Engineer: The target is a polyketide synthase, with this sequence: MTTDAPTIESWLMGRVVAYGKVDAGTFDAATPLADLGLDSVYALTLCGDIEDEFDLDVDPTIVWDHPTIGELAEGISERLAAA

The starting nanobody, numbered sequentially along its chain, is: QVQLVESGGGLVQAGGSLRLSCAASGLTDGLYFLAWFRRAPGKEREFVAAIRVSKGSTYYADSVKGRFTISRDHAKNTVSLQMNSLRPEDTAVYYCAAIYKYRDDGQRWKITPLYWGQGTRVTVSA

A model of the two together, with the target as the first chain:
Amino acid sequence: MTTDAPTIESWLMGRVVAYGKVDAGTFDAATPLADLGLDSVYALTLCGDIEDEFDLDVDPTIVWDHPTIGELAEGISERLAAA
Amino acid sequence: QVQLVESGGGLVQAGGSLRLSCAASGLTDGLYFLAWFRRAPGKEREFVAAIRVSKGSTYYADSVKGRFTISRDHAKNTVSLQMNSLRPEDTAVYYCAAIYKYRDDGQRWKITPLYWGQGTRVTVSA
Repeated sequence: MTTDAPTIESWLMGRVVAYGKVDAGTFDAATPLADLGLDSVYALTLCGDIEDEFDLDVDPTIVWDHPTIGELAEGISERLAAA
Repeated sequence: QVQLVESGGGLVQAGGSLRLSCAASGLTDGLYFLAWFRRAPGKEREFVAAIRVSKGSTYYADSVKGRFTISRDHAKNTVSLQMNSLRPEDTAVYYCAAIYKYRDDGQRWKITPLYWGQGTRVTVSA
């Protein structure tokens, strides 16, 4: 899997659809995560999904500190580059 | 059936310590996180701490980092929260949670049920 921000963004959008709160094509990377139904429980789930997919050890606060999919993808990309 | 029972809450003065315990029973395959959340009067439930079950990795809200420690006793199926240097803003009902993750046939992840305990009250007086 590539680790650039656009690739991570596409993966994140797929995860959000898989969680079942929104349909594909009804949101974009700039839509606030709060509008996509991502509460603190889903933040923990997404954190674990990120760990599994990218082999990263991430703190759940990454999800709260990056309030859109686009910002979150950039945050993940930065952590991968620093590893 | 998954059941979670919290204990260890009480009244404590600021600067004091408490240790919360959560006895878990009926846990099944697919357990992803064991976690503590809290609800202060008039506020929504917020994250406190979690353990990633498969790796043992621990996670903390910024407001509790360095003061709270989550731990798990694999043999007893318990999860504990050691709370040190308590502050009045830590006053809340604390809930234990079990969070599961499943895959479907299409290799998509689905969010599956989470289970909550009844809560244990912690009051920190000034």

Analyst: Every structure and binding outcome here is a computed prediction, and none comes from measurement.

Engineer: What's the likely effect of Arg52Leu with Leu114Ile in the binder?

Analyst: Likely no real change, so the starting design remains the template, the best so far and the base for each trial. Its Arg52 forms salt bridges with target Glu51 and Asp52, and its Leu114 rests on target Val41. Leucine cannot keep those bridges, but the variant's placement is too uncertain to explain why that seems tolerated.

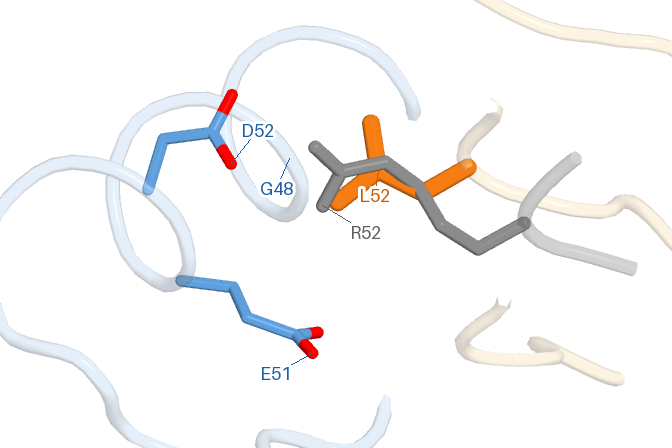
Arg52Leu near target Gly48, Glu51 and Asp52, with the old side chain gray, the new one orange and target residues blue. Here and below, any dashes link polar atoms that lie close in one sampled model; some don't hold up in repeat predictions, and the text doesn't count them.

Engineer: Is Arg52Gly with Lys101Thr likely to make the binder stickier toward the target?

Analyst: No, likely less sticky. Besides removing Arg52, this takes away the binder lysine that pairs with target Asp49 and Asp52. No reliable pose emerges, but losing both positive charges plausibly suits this acidic surface poorly.

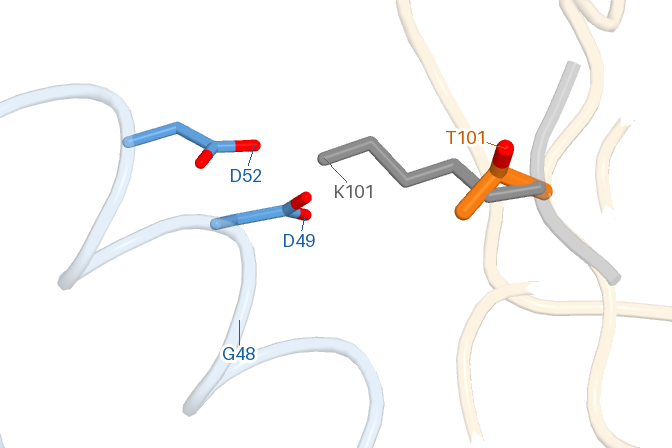
Lys101Thr laid onto the template's pose, near target Gly48, Asp49 and Asp52.

Engineer: Rate Phe33Ile with Trp109Glu: helps, hurts, or neutral?

Analyst: Neutral, as predicted. Isoleucine keeps the phenylalanine's hydrophobic contact with target Leu44. The tryptophan lies against target Arg15, whereas glutamate forms a salt bridge with it, perhaps an even trade.

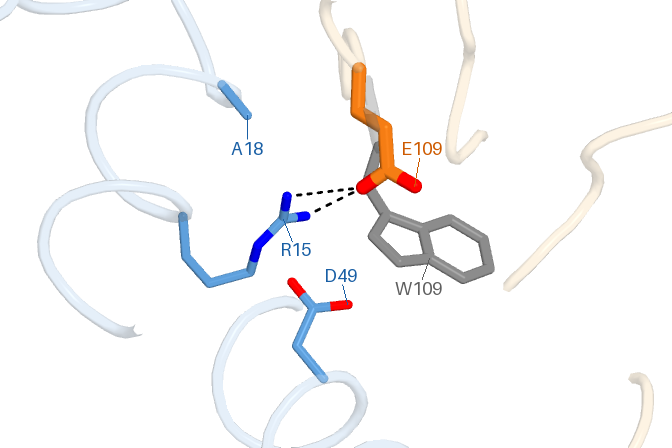
Trp109Glu with target Arg15, Ala18 and Asp49.

Engineer: What's the likely effect of Thr112Ile?

Analyst: Likely no real change. Neither side chain touches the target consistently, though the binder shifts. Its Arg52 swaps target Asp52 for Asp57, its Tyr32 moves a hydrogen bond from the target's Asp49 backbone to Glu51, and its Ala50 leaves target Leu44.

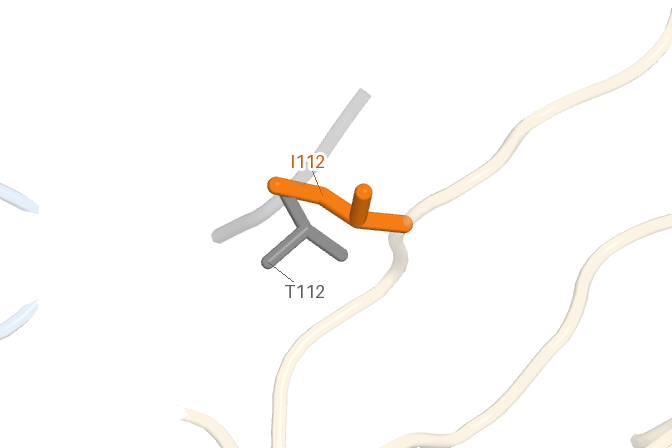
Thr112Ile, with no target residue close enough to draw.

Engineer: Are Tyr32Asn, Arg52Asn, Lys55Trp and Ile111Phe together likely to make the binder stickier?

Analyst: No, likely less sticky. In the template, Tyr32 lies along target Thr45 and Gly48, Ile111 meets target Tyr19, Tyr42 and Thr45, and Lys55 grazes target Glu51. The mutations may disturb that packing, and they remove positive charge, but the variant cannot be placed reliably and no single cause stands out.

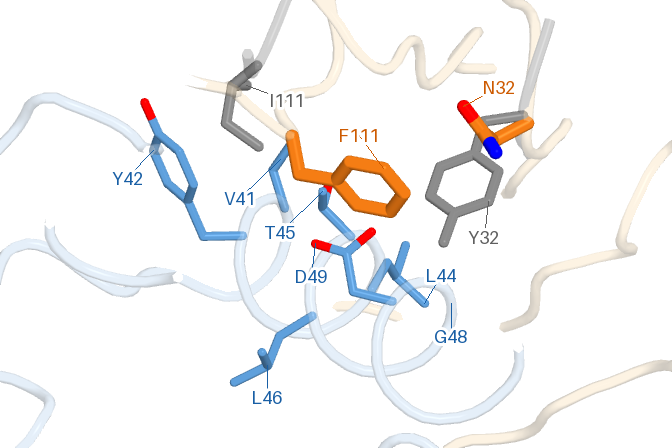
Ile111Phe and Tyr32Asn laid onto the template's pose, near target Tyr42, Thr45, Gly48 and Asp49.

Engineer: Rate Tyr32Asp, Phe33Leu, Arg52Phe and Ile111Leu together: helps, hurts, or neutral?

Analyst: Hurts, by prediction. The binder loses Arg52's charge and puts an acid where its Tyr32 hydrogen-bonds to the backbone of target Gly48 and Asp49. Repulsion is plausible, though the pose is uncertain and the mutations' effects cannot be separated.

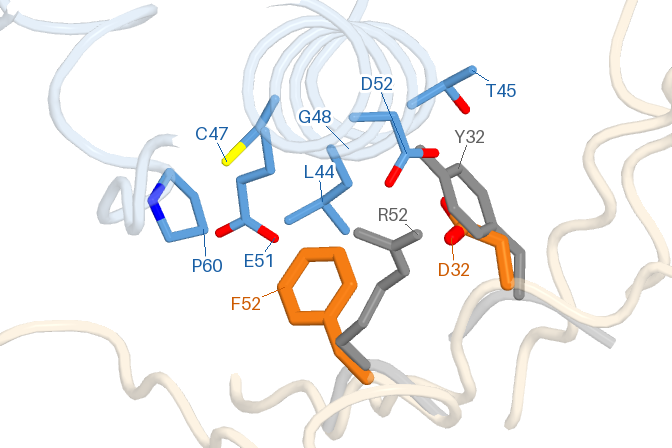
Tyr32Asp and Arg52Phe with target Thr45, Gly48, Glu51 and Asp52.

Engineer: What's the likely effect of Tyr32Arg, Arg52Asn, Lys55Arg and Trp109Leu?

Analyst: Likely no real change. Binder Arg32 pairs with target Asp49 and Asp52, Arg55 with target Asp55 and Asp57, and Asn52 hydrogen-bonds to target Glu51. Losses may offset this: binder position 109 lets go of target Arg15, Lys101 of target Asp49, and Ile111 of target Tyr19 and Tyr42.

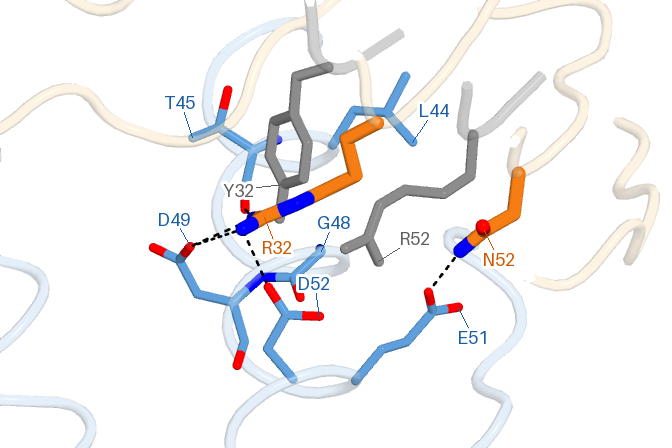
Tyr32Arg and Arg52Asn with target Gly48, Asp49, Glu51 and Asp52.

Engineer: Is Tyr59Lys likely to make the binder stickier?

Analyst: Yes, likely stickier, and this becomes the template. The tyrosine, in CDR2, hydrogen-bonds to target Glu51 and leans on target Asp59 and Pro60. Lysine runs along the target's Cys47 and Pro60, forms salt bridges with its Glu51 and Asp57, and hydrogen-bonds to its Val58 backbone. A flexible chain with a positive tip seems to suit this acidic spot, even though binder Phe47 loses target Trp64 and binder Lys101 loses target Asp52.

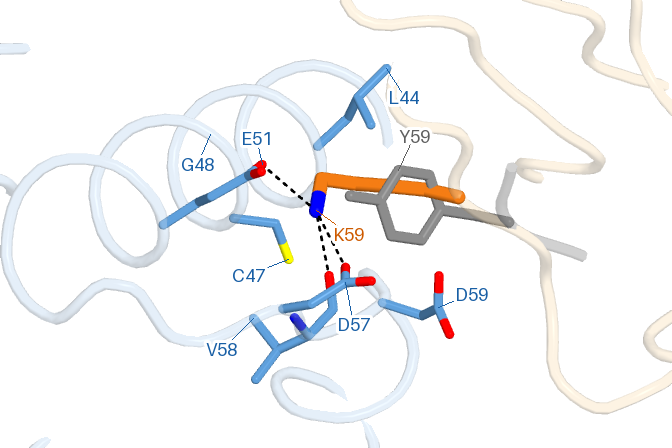
Tyr59Lys with target Cys47, Glu51, Asp57 and Val58.

Engineer: Rate Thr112Ile on this template: helps, hurts, or neutral?

Analyst: Neutral in the prediction, so it isn't kept. Neither threonine nor isoleucine makes a lasting target contact from this CDR3 position.

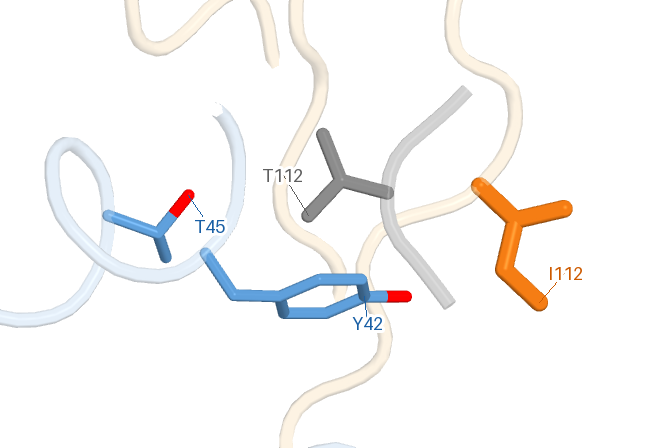
Thr112Ile with target Tyr42 and Thr45.

Engineer: What's the likely effect of Arg52Asn, Lys55Arg, Trp109Leu and Thr112Ile?

Analyst: Likely a gain in binding, and all four enter the template. Binder Lys55 pairs only with target Asp52, whereas arginine's broad charged group also reaches target Glu51 and Asp55. Binder position 52 gives up its salt bridges for a hydrogen bond to target Glu51. In CDR3, Leu109 loses the tryptophan's hold on target Arg15 and Ala18, but Ile112 now settles against target Tyr42 and Thr45. The credit belongs to the combination.

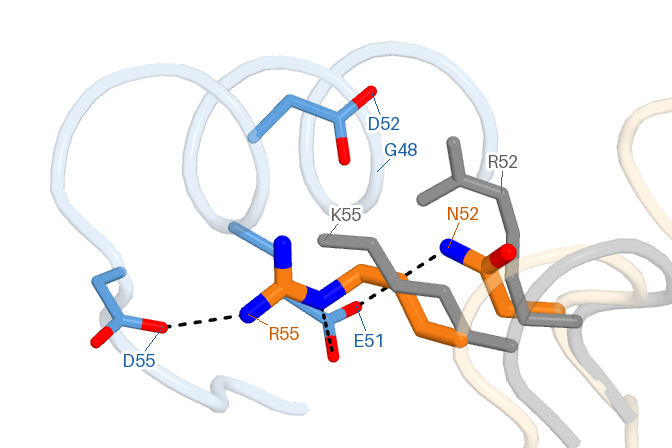
Lys55Arg and Arg52Asn with target Gly48, Glu51, Asp52 and Asp55.

Engineer: Is Arg55Asn likely to make the binder stickier?

Analyst: No, likely far less sticky. The short, neutral asparagine only brushes target Glu51, forfeiting the salt bridges to target Glu51, Asp52 and Asp55. Binder Asn52 also loses its hydrogen bond. This position appears to need reach, positive charge or both.

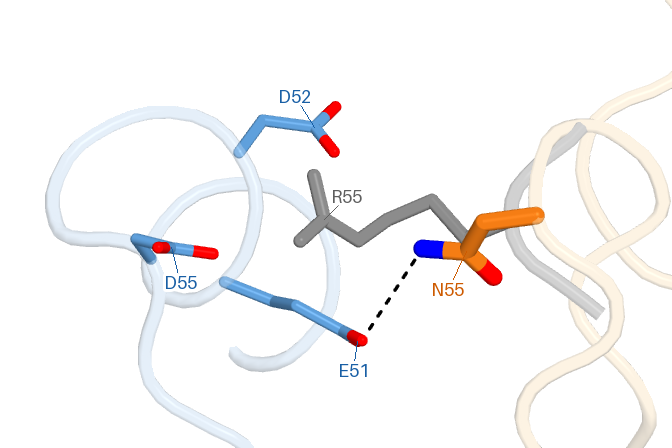
Arg55Asn with target Glu51, Asp52 and Asp55.

Engineer: Rate Phe33Tyr: helps, hurts, or neutral?

Analyst: Hurts badly, by prediction. This CDR1 phenylalanine covers target Leu44 and Gly48, while tyrosine keeps only Leu44. Binder Ser57 and Tyr60 lose hydrogen bonds to target Glu51 and Asp59, although binder Tyr102 and Asp104 gain contacts. The added hydroxyl may fit poorly so close to the target helix.

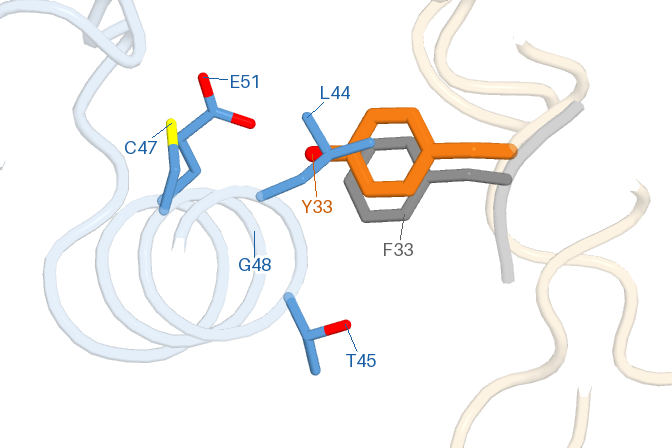
Phe33Tyr with target Leu44, Gly48 and Glu51.

Engineer: What's the likely effect of Phe33Leu with Ile112Phe?

Analyst: Likely a large loss in binding. This shrinks the side chain over target Leu44 and Gly48 and enlarges the one against target Tyr42 and Thr45. Either could spoil the fit, and there is no dependable pose to tell which.

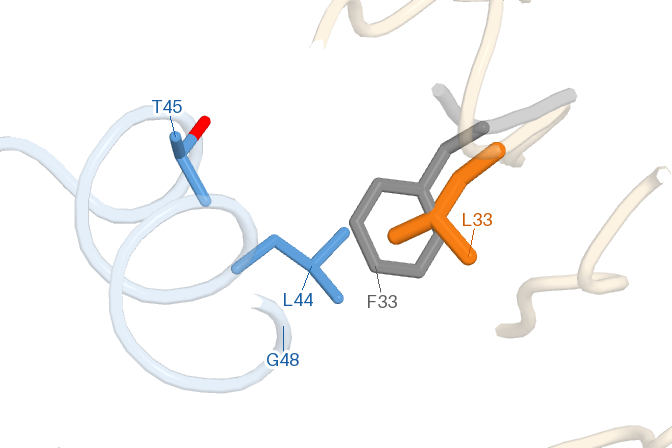
Phe33Leu with target Leu44, Thr45 and Gly48.

Engineer: Is Arg55Lys likely to make the binder stickier?

Analyst: No, likely unchanged, so arginine stays. Lysine lies against target Glu51 and Asp52 without the arginine's salt bridges. Set beside the asparagine result, this suggests that a long, positive side chain near those acids matters more than any particular bridge.

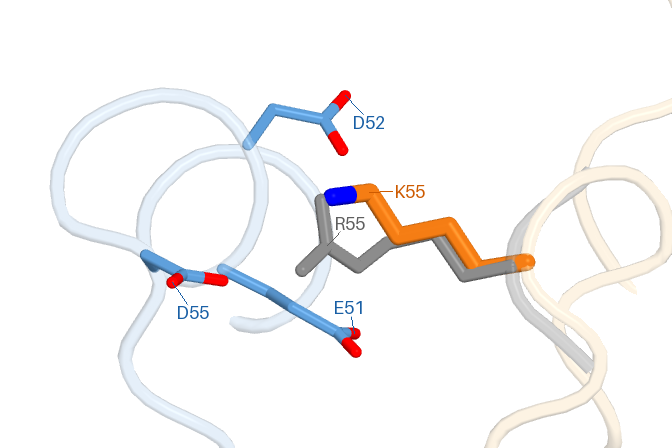
Arg55Lys with target Glu51, Asp52 and Asp55.

Engineer: Rate Phe33Leu alone: helps, hurts, or neutral?

Analyst: Hurts greatly in the prediction, enough to account for the loss when paired with Ile112Phe. The variant's placement is unclear, but a flat ring may cover target Leu44 and Gly48 better, since glycine leaves the helix surface exposed. Isoleucine is tolerated alongside Trp109Glu in the starting design, so the preference may depend on context.

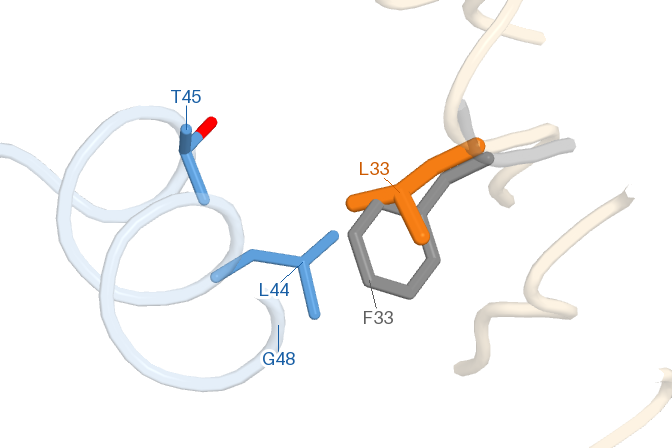
Phe33Leu near target Leu44, Thr45 and Gly48.

Engineer: What's the likely effect of Arg55Lys with Lys59Trp?

Analyst: Likely a large loss in binding. Arg55Lys alone is neutral, which points to Lys59Trp. No trustworthy pose results, but a bulky, uncharged ring cannot replace the lysine's salt bridges to target Glu51 and Asp57.

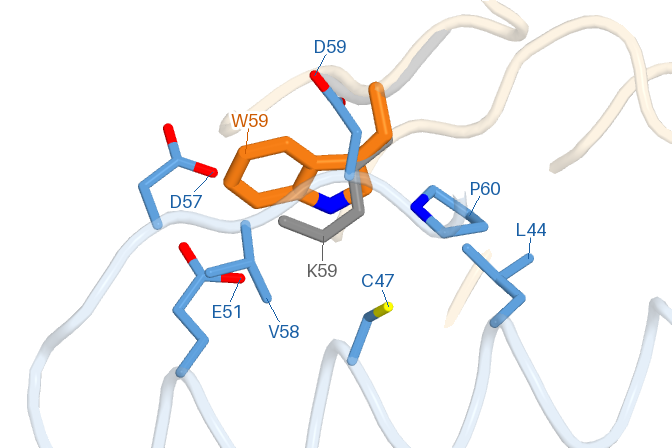
Lys59Trp laid onto the template's pose, near target Cys47, Glu51, Asp57 and Pro60.

Engineer: Is Asn52Arg with Lys110Asp likely to make the binder stickier?

Analyst: Yes, likely stickier, and both join the template. Where asparagine only hydrogen-bonds to target Glu51, the restored arginine pairs with the target's Glu51 and Asp52 and bonds to its Gly48 backbone. Binder Lys110 simply touches target Ala18, while aspartate adds a backbone hydrogen bond there and a salt bridge to target Arg15.

There are possible costs: binder Asp110 sits near target Asp49, and binder Lys101 nears target Arg15 and loses target Asp52. Better charge matching overall may explain the gain, but neither mutation is tested alone.

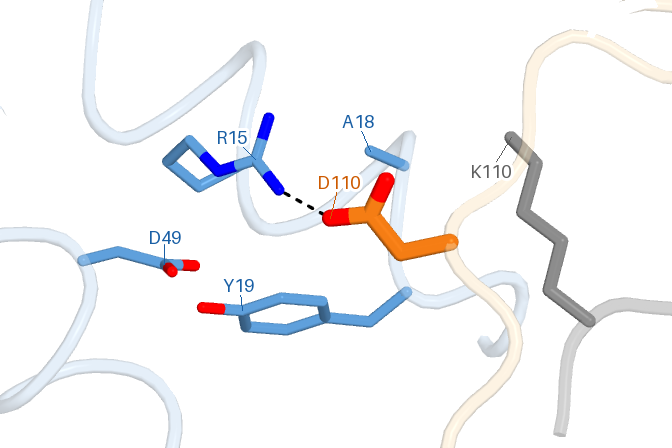
Lys110Asp, with the old binder laid onto the new pose, near target Arg15, Ala18, Tyr19 and Asp49.

Engineer: Rate Phe33Tyr with Ile112Leu: helps, hurts, or neutral?

Analyst: Hurts severely, as modelled. Tyrosine hydrogen-bonds to the backbone of target Leu44 and Gly48 but loses the packing against Gly48. Leucine keeps target Tyr42 and Thr45 yet misses Tyr19, and binder Arg55 loses its bridge to target Glu51. Given its earlier result alone, Phe33Tyr is a likely contributor.

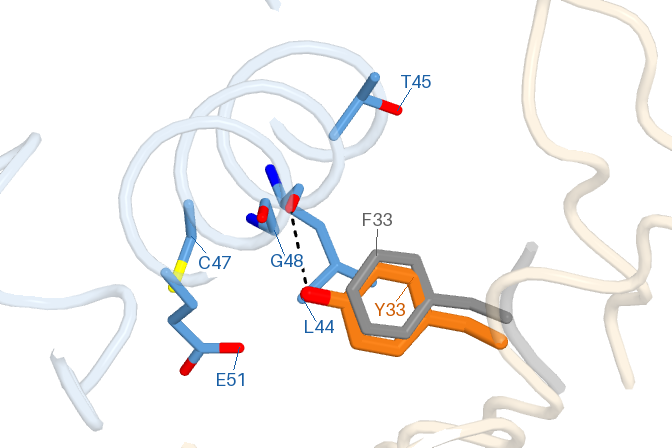
Phe33Tyr near target Leu44, Cys47 and Gly48.

Engineer: What's the likely effect of Phe33Tyr with Ile112Ala?

Analyst: Likely a large loss in binding. Tyrosine gains a hydrogen bond to target Glu51 but again leaves target Gly48. Alanine seems too short to replace isoleucine against target Tyr19, Tyr42 and Thr45, and binder Tyr32 rearranges its contacts. Each mutation's share is unclear.

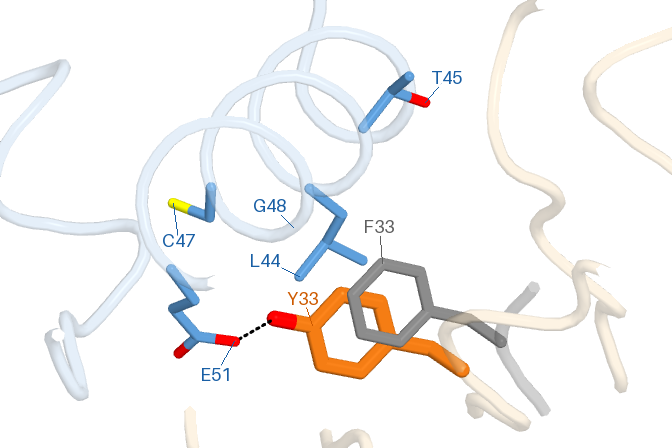
Phe33Tyr beside target Leu44, Gly48 and Glu51.

Engineer: Which design comes out best overall?

Analyst: The one carrying Lys55Arg, Tyr59Lys, Trp109Leu, Lys110Asp and Thr112Ile, with its original Arg52 restored. It is predicted to bind far better than the start, with moderate confidence in the modelled interface. Its sequence is: QVQLVESGGGLVQAGGSLRLSCAASGLTDGLYFLAWFRRAPGKEREFVAAIRVSRGSTKYADSVKGRFTISRDHAKNTVSLQMNSLRPEDTAVYYCAAIYKYRDDGQRLDIIPLYWGQGTRVTVSA

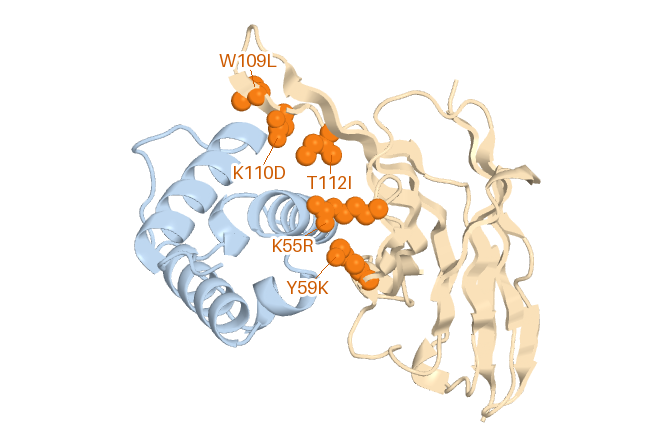
The whole final complex, with the target pale blue, the binder pale orange and side chains that differ from the start as orange spheres.

Engineer: What does this target want from a binder?

Analyst: The predictions favor long, positive CDR2 side chains facing target Glu51, Asp52, Asp55 and Asp57. The clearest cases are lysine at binder position 59 and arginine or lysine at 55, while 52 accommodates arginine but is more forgiving. They also favor binder Phe33 over target Leu44 and Gly48, beside framework residues that cover target Val41 and Pro60. In CDR3, Ile112 against target Tyr19, Tyr42 and Thr45, and Asp110 opposite target Arg15, are supported only as parts of combinations.

The predictions argue against stripping several positive charges from the binder's face toward the acids, a short neutral residue at 55, tryptophan at 59, and tyrosine or leucine at 33, even where tyrosine offers new hydrogen bonds.